Scientist: The target is the KEOPS complex Pcc1-like subunit from a Candidatus Bathyarchaeota archaeon: MGNSKMRAHAVVHLDFPSQKQSKIMLKALRPETRTMSARRSRVYIEGRGKTLIIRFEAEDTSALRASINSFLRWVFLTKTVLKSVDKFQFADK

The starting nanobody, numbered sequentially along its chain, is: QVQLVESGGGLVQAGGSLRLSCAASRRLSRSIAVAWFRQAPGKEREFVAKISRVLRETTYGDSVKGRFTISRDNAEYLVYLQMDSLKPEDTAVYYCAALEYGGWDDEPDEFDYWGQGTQVTVSS

This is the structural model for those sequences.
């Protein structure tokens, strides 16, 4: 066994219509990255322009898949909630 | 909680070199990015350099590109700023900062932890 604890990784790019939306999403998702970063996996998020870059690292592919599935479910929920608030605040469009 | 301590500052003649170090109280493996900022008297804090784990890249402020190099050690306790071809305009207090929770490039308000700073003075 090598010295590395994390043998699997993935990078996901999430694009948004504006930098304002991506910053709001980052703030909403940021607390969950700390919660999900545990002994079997790590989740990191950084913003650049209109894009969020999320890096998942895990001990193995099973832990990686679980981490990705859990976090993307949270992304979907968060995006849905933000759309509901945005729709409520705007009369058209 | 992370504590950051800068070292390696001092007085140097123009054209000279200095190497700054930023020591962390614990391993920076959870940190998304570590950056250097600087502040000259009477000026706003200026971005100098960043090393990002997520983006797997380094970035530099325009005024230091080609002269400064940011790096980190394999054990993830130290981040370095190699400063070459120093100019009097580089005189400032240099601060190390760490981004642990996610944030944006080169925005000081996004960084979670800051050191106390180290003085760099470049004489002509």
């Amino acid at each position: 066994m090598g010295n590395s604890k994390m043998r699997a990784h993935a990078v996901v790019h999430l694009d948004f219509p504006s930098q304002k939306q991506s910053k709001i999403m980052l703030k909403a998702l940021r607390p969950e990255t700390r919660t999900m970063s545990a002994r079997r996996s790590r989740v990191y998020i950084e913003g650049r322009g209109k894009t969020l870059i999320i890096r998942f690292e895990a001990e193995d592919t099973s832990a990686l898949r679980a981490s990705i599935n859990s976090f993307l479910r949270w992304v979907f929920l968060t995006k849905t909630v933000l759309k509901s608030v945005d729709k409520f605040q705007f009369a058209d469009k | 909680q992370v504590q950051l301590v800068e070292s390696g500052g001092g007085l140097v003649q123009a054209g000279g070199s200095l190497r700054l170090s930023c020591a962390a109280s614990r391993r920076l493996s959870r940190s998304i990015a570590v950056a250097w900022f600087r502040q000259a008297p009477g000026k706003e804090r200026e971005f100098v350099a960043k090393i990002s784990r997520v983006l797997r890249e380094t970035t530099y402020g325009d005024s230091v590109k080609g002269r400064f190099t940011i790096s980190r050690d394999n054990a993830e306790y130290l981040v370095y700023l190699q400063m070459d071809s120093l100019k009097p305009e580089d005189t400032a207090v240099y601060y190390c900062a760490a981004l642990e929770y996610g944030g944006w490039d080169d925005e000081p308000d996004e960084f979670d932890y800051w050191g106390q700073g180290t003085q760099v003075t470049v004489s002509s």

Colleague: The structures and binding effects we discuss all come from prediction, not measurement.

Scientist: Is L55M in CDR2, with E100I and G103S in CDR3, bad news for binding?

Colleague: Yes, predicted binding suffers. In the starting binder, L55 rests on target E46 and I53, E100 forms a salt bridge with target R34, and G103 hydrogen-bonds backbone to backbone with target G47. Isoleucine cannot keep that charge pair, and serine may crowd the backbone contact, but the mutant has no reliable pose to check.

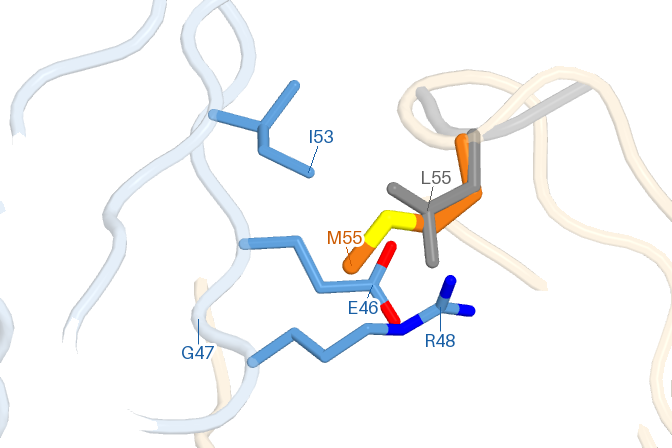
L55M, with the old side chain gray, the new one orange, and target E46, G47, R48 and I53 blue. Dashes in these pictures mark polar contacts in a single prediction; only those that persist from model to model count as bonds in the text.

Scientist: Is I32F in CDR1, with R53I and V54Q in CDR2, an upgrade or a downgrade?

Colleague: A predicted downgrade. All three original residues lean on Y44 in a target strand, and binder R53 also pairs with target E57. The mutant's placement is uncertain, but I suspect the altered bulk and polarity fit poorly around that tyrosine.

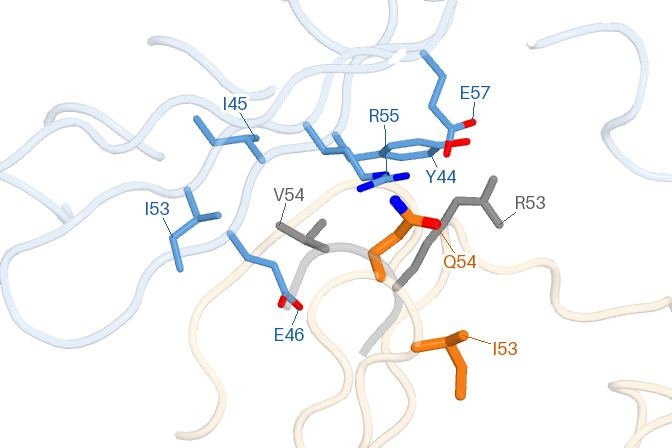
V54Q and R53I near target Y44, E46, I53 and E57.

Scientist: Tell me plainly whether R53L with G102L helps or harms binding.

Colleague: It harms predicted binding, and no convincing complex emerges. Leucine at 53 cannot pair with target E57. Binder G102 hydrogen-bonds through its backbone to target R30, a close approach that may leave little room for a side chain.

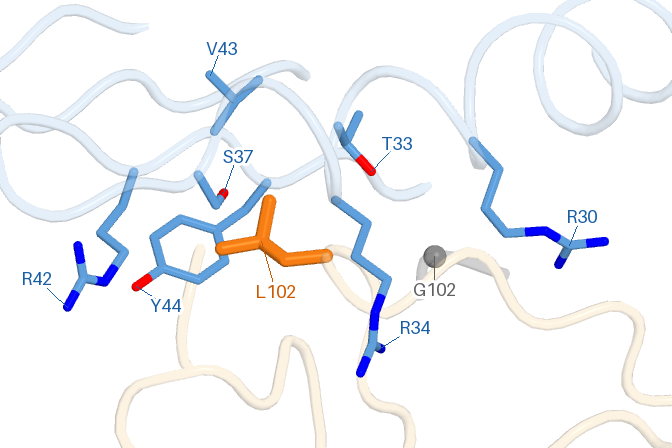
G102L laid onto the earlier design's pose, near target R30, T33 and R34.

Scientist: Is S52K in CDR2, with E100T and G102Y, predicted to strengthen or weaken binding?

Colleague: Predicted to weaken it. Binder S52 hydrogen-bonds to target E46. Lysine complements that charge but may be too long for the spot. Meanwhile, threonine gives up the charge facing target R34, and a ring replaces glycine. Without a dependable pose, these remain possible causes only.

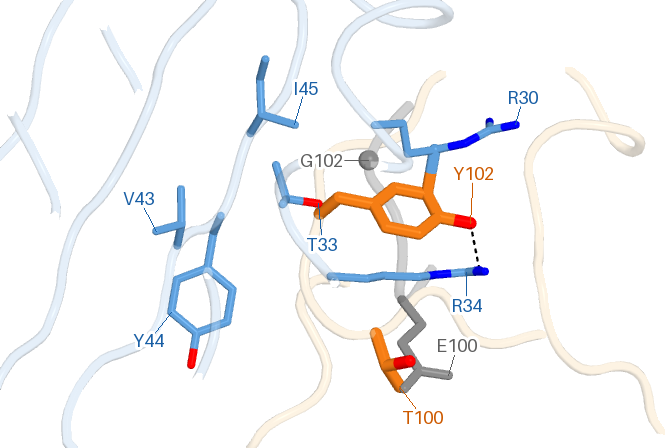
G102Y and E100T near target R30, R34 and Y44.

Scientist: Real talk, are R30I and I32F in CDR1, plus E57Q in CDR2, bad news?

Colleague: Yes, modelled binding drops. Binder R30 sits near the likewise positive target R42, so removing it could ease repulsion, but E57Q sacrifices a salt bridge to target R48, and phenylalanine may crowd target Y44. Where this mutant would sit is unclear.

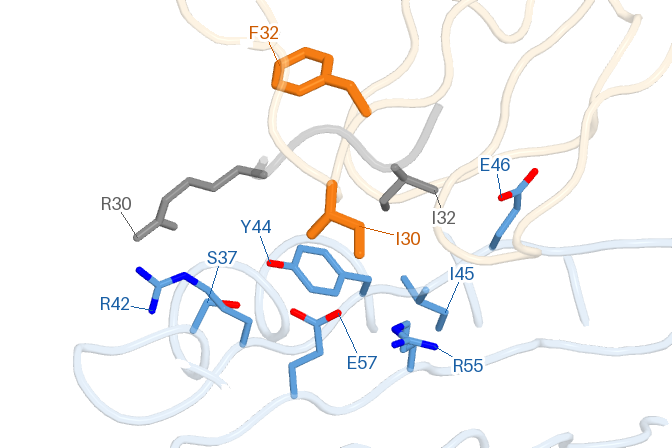
R30I and I32F near target R42, Y44 and E46.

Scientist: Upgrade or downgrade for R53K with the CDR3 changes Y101L and G102K?

Colleague: A computed downgrade. Binder Y101 lies against the target's helical R30 and R34 and hydrogen-bonds to the latter, which leucine's side chain cannot do. Lysine at 102 would also bring positive charge toward those arginines. That is inference, since the mutant's contacts are unresolved.

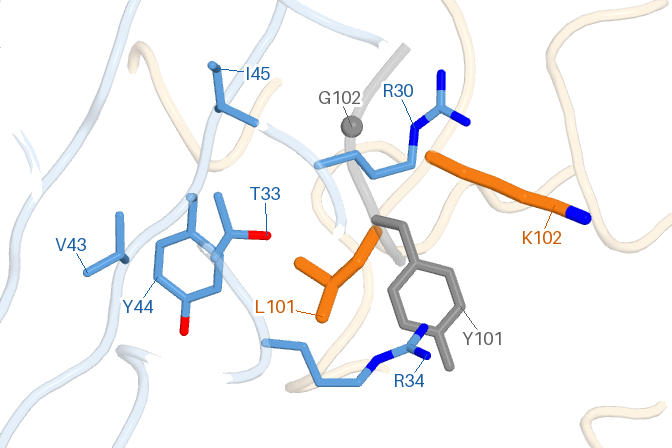
Y101L and G102K near target R30, T33 and R34.

Scientist: Do R53K and R56G in CDR2, together with G103A, help or harm?

Colleague: They harm, by prediction, and leave no trustworthy pose. Losing binder R56 removes a like charge beside target R55, but glycine may loosen the loop. Even alanine's methyl group at 103 could disturb the backbone pairing with target G47. The starting design remains the current lead.

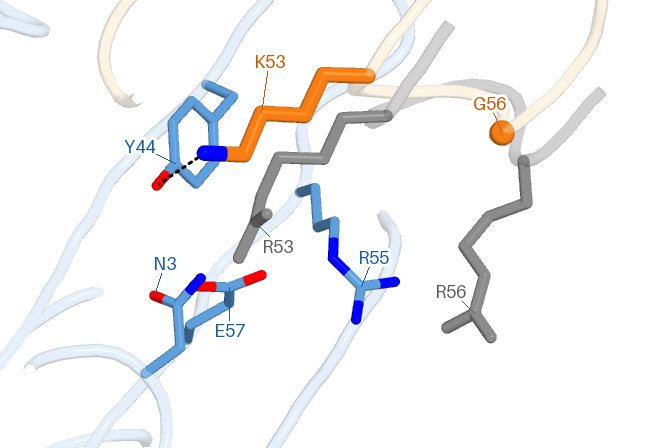
R53K and R56G near target Y44, R55 and E57.

Scientist: Should I expect I32V with Y101D to strengthen or weaken binding?

Colleague: The pair is predicted to strengthen it. Binder D101 still touches target R30 and replaces tyrosine's hydrogen bond to target R34 with a salt bridge. The smaller V32 keeps target Y44 but lets go of E46.

Elsewhere, binder K50 and R53 lose their salt bridges to target E46 and E57, binder L55 leaves target E46, and binder R30 nears the positive target R34. An acid facing the basic helix plausibly outweighs those costs, though neither change is tested alone. Both carry forward in the current lead.

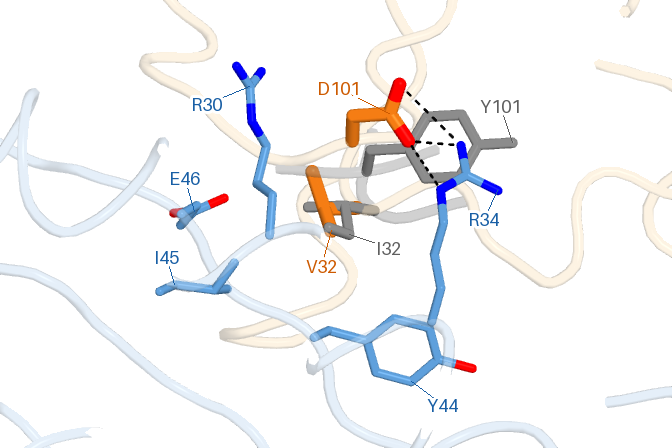
Y101D and I32V near target R30, R34, Y44 and E46.

Scientist: Is R56S with L99D in CDR3 bad news for that lead?

Colleague: Yes, predicted binding suffers badly, with no credible docking. In the current lead, R56 lies against target R55 and pairs with target E57, which serine is unlikely to replace. Binder L99 has no consistent target contact, so any harm from aspartate there might come through the loop's shape.

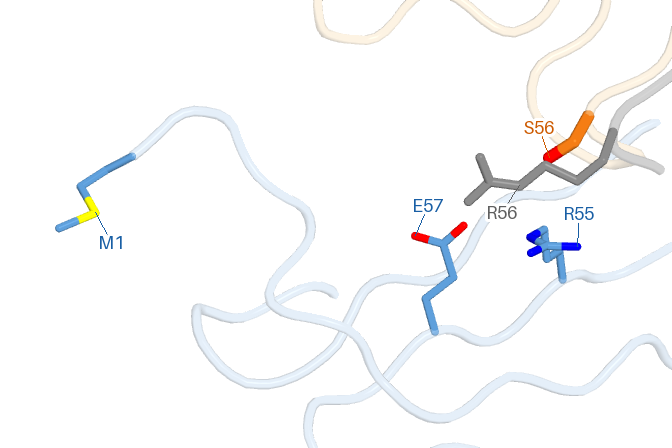
R56S near target M1, R55 and E57.

Scientist: Is W104F with D105L, both in CDR3, an upgrade or a downgrade?

Colleague: Neither; a sideways move in the predictions. Phenylalanine keeps tryptophan's packing against target S22, K23, L26, G47 and R48, between helix and strand, but loses Q19, L52 and the hydrogen bond to G49's backbone. Leucine at 105 rests on target E46, where aspartate puts acid beside acid. Losses and relief may cancel, and the mutant is not kept.

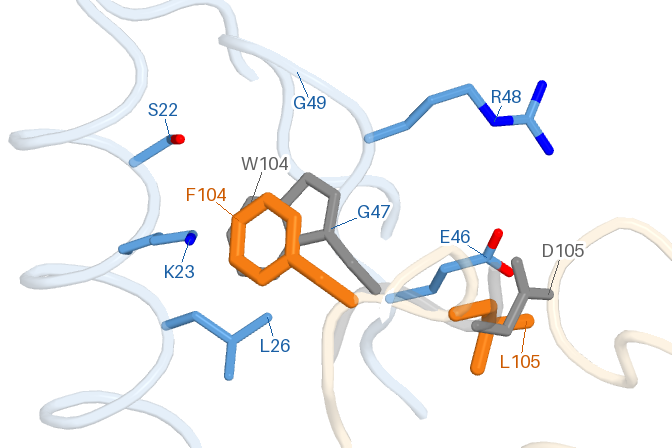
W104F and D105L near target S22, K23, L26 and E46.

Scientist: Plainly, does S52P with G102S help or harm?

Colleague: It harms computed binding severely. Proline lacks the hydroxyl that binder S52 offers target E46, and serine at 102 may distort the backbone that meets target R30. The mutant cannot be placed reliably, and I cannot separate the two effects.

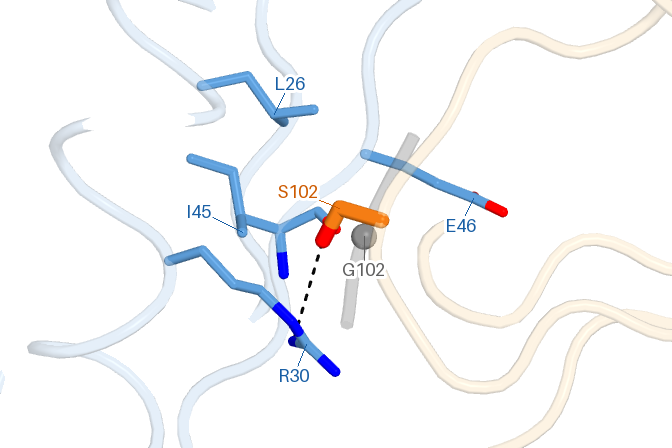
G102S near target L26, R30, I45 and E46.

Scientist: Are S52N, R53W and W104S predicted to strengthen or weaken binding?

Colleague: To weaken it greatly. Serine could hardly fill the space that binder W104 occupies beside target K23 and L26. The other changes add bulk at target E46 and Y44. Losing the aromatic ring is a plausible cause, but there is no settled pose to support it.

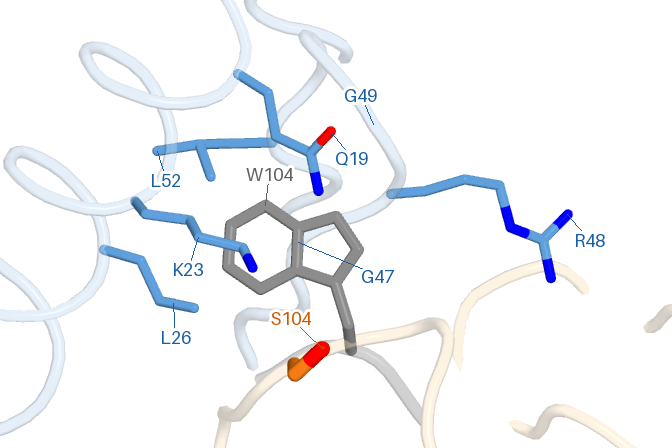
W104S near target Q19, K23, L26 and L52.

Scientist: Is S52P with W104F and E107Q in CDR3 bad news?

Colleague: Yes, expected binding falls. Proline only grazes target E46, where serine makes a hydrogen bond. Glutamine at 107 reduces the salt bridge with target K23 to a hydrogen bond, and binder V32 loses target Y44. F104 still occupies the patch between helix and strand, so I suspect those other losses.

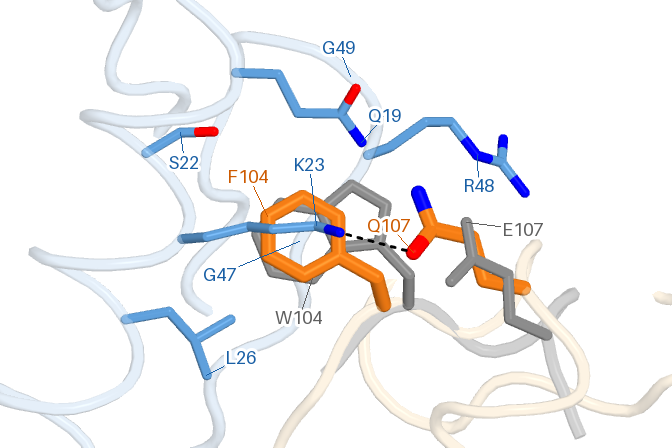
W104F and E107Q near target S22, K23 and L26.

Scientist: Is the binder's R30N with R56K an upgrade or a downgrade?

Colleague: A modelled downgrade. In the current lead, R30 hydrogen-bonds to target T33 and S37, whereas the shorter asparagine merely brushes target R42 and Y44. Lysine at 56 stays against the positive target R55 but loses the salt bridge to target E57. Arginine's reach may matter here.

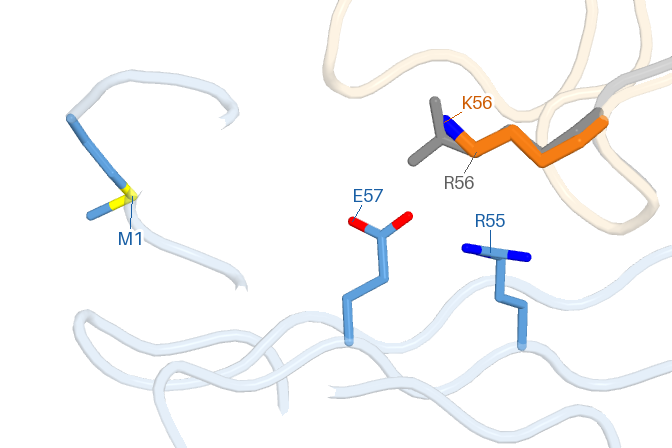
R56K near target M1, R55 and E57.

Scientist: Do R27M and V32S, both in CDR1, help or harm?

Colleague: They do great harm to predicted binding, leaving the binder's position uncertain. Binder R27 only skims target M1, while V32 sits against target Y44. A small polar serine is probably a poor partner for that ring, though R27M may contribute.

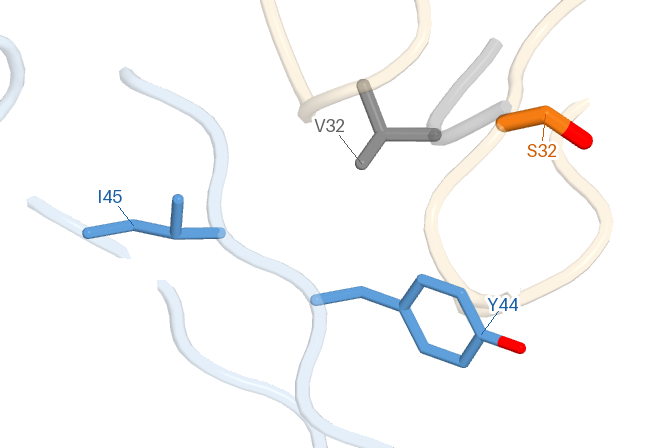
V32S laid onto the earlier design's pose, near target Y44 and I45.

Scientist: Does the binder's R30E with L55F strengthen or weaken binding?

Colleague: It is predicted to weaken it sharply. Glutamate might seem suited to the nearby target R34, but may not reproduce arginine's hydrogen bonds to target T33 and S37. Phenylalanine may also be too bulky where binder L55 meets target I53. No dependable structure settles the question.

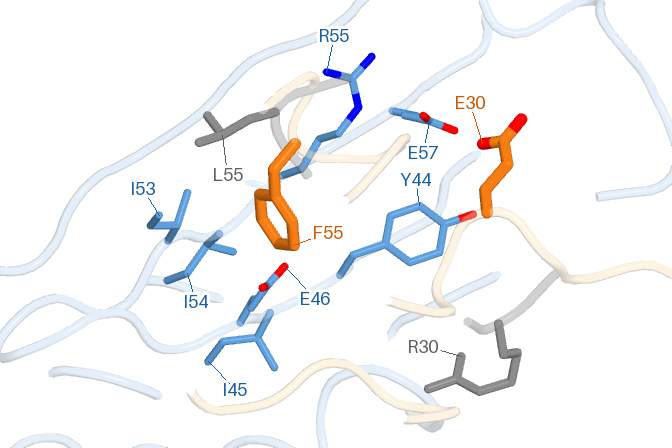
L55F and R30E near target Y44, I53 and R55.

Scientist: Real talk, are W104F, D105N and F111Y, all in CDR3, bad news?

Colleague: No, good news: predicted binding rises substantially. Asparagine at 105 replaces a like charge beside target E46 with a hydrogen bond and packing. F104 holds the same reduced patch as before, and residue 111 makes no lasting target contact either way. New backbone hydrogen bonds also link binder E100 to target R30 and binder G103 to target I45.

Since W104F with D105L is neutral, asparagine's polar fit is an appealing explanation, but Y111 could help by shaping the loop. All three changes join the current lead.

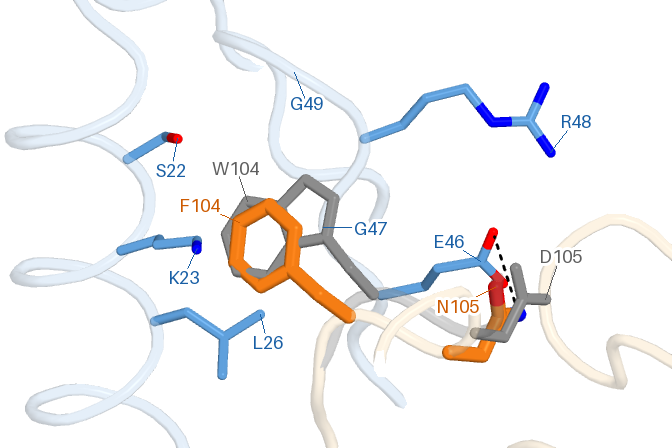
W104F and D105N near target K23, L26, E46 and G47.

Scientist: On that lead, is R30E with D101Y an upgrade or a downgrade?

Colleague: A large predicted downgrade. Binder R30 now hydrogen-bonds to target T33, S37 and the V43 backbone, and lies along R34 and Y44; glutamate makes only glancing contact with target R42 and Y44. Tyrosine at 101 touches target R30 and R34 but forfeits the salt bridge. Binder E100 and D112 also lose their bonds to target R30. Binder R53 regains target E57, apparently too little to compensate.

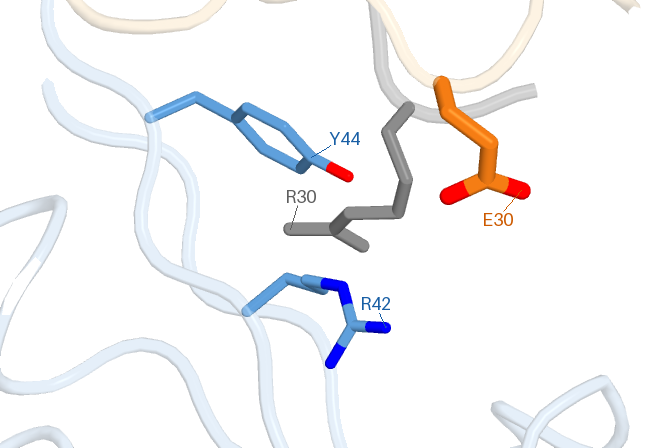
R30E, with the old binder laid onto the new pose, near target R42 and Y44.

Scientist: Tell me whether R56S with D109E in CDR3 helps or harms.

Colleague: Neither, really; predicted binding is about level, so the current lead stands. Serine gives up most contact with target R55 but also removes a like charge, perhaps an even trade. Neither acid at 109 steadily engages the target. This casts suspicion on L99D in the earlier R56S mutant, although the background differs.

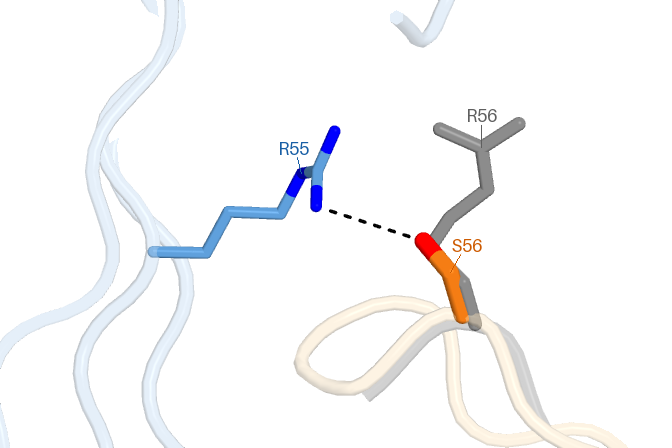
R56S near target R55.

Scientist: Which design comes out best overall?

Colleague: The one carrying I32V, Y101D, W104F, D105N and F111Y. It is predicted to bind far better than the start, with moderate confidence in its interface: QVQLVESGGGLVQAGGSLRLSCAASRRLSRSVAVAWFRQAPGKEREFVAKISRVLRETTYGDSVKGRFTISRDNAEYLVYLQMDSLKPEDTAVYYCAALEDGGFNDEPDEYDYWGQGTQVTVSS

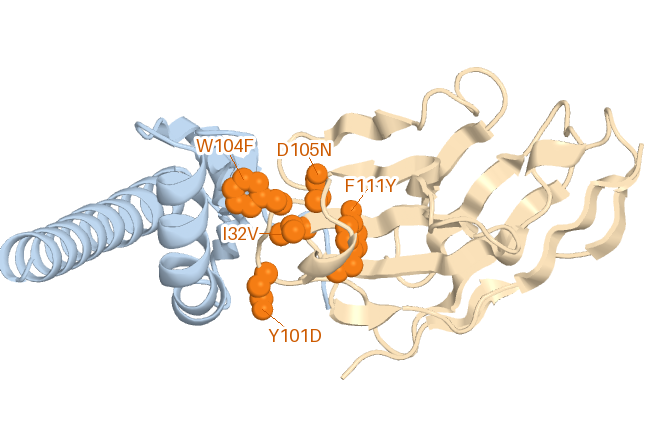
The whole final complex, with the target pale blue, the binder pale orange, and side chains that differ from the start as orange spheres.

Scientist: So what does this target want from a binder?

Colleague: The changes come in groups, so preferences at single positions are inferred. The predictions favor acids facing the target's basic helical residues: binder E100 and D101 at target R34, D112 at target R30, and E107 at target K23. They also favor an aromatic ring at binder 104 beside target L26, where phenylalanine suffices.

Along the strands, they favor neutral hydrogen-bonding partners for target E46, namely binder S52 and N105, and an acid, binder E57, for target R48. Compact hydrophobic residues at binder 32, 54 and 55 cover target Y44 and I53, with binder R53 also against the tyrosine. Binder 30 suits a long arginine that reaches target T33, S37 and V43 despite the positive charge nearby.

They argue against replacing the binder's glycines at 102 and 103, whose backbones meet the target directly. Also avoid proline or bulk at 52, serine at 32 or 104, shortening or reversing the charge of binder R30, and neutralizing the acids that form salt bridges.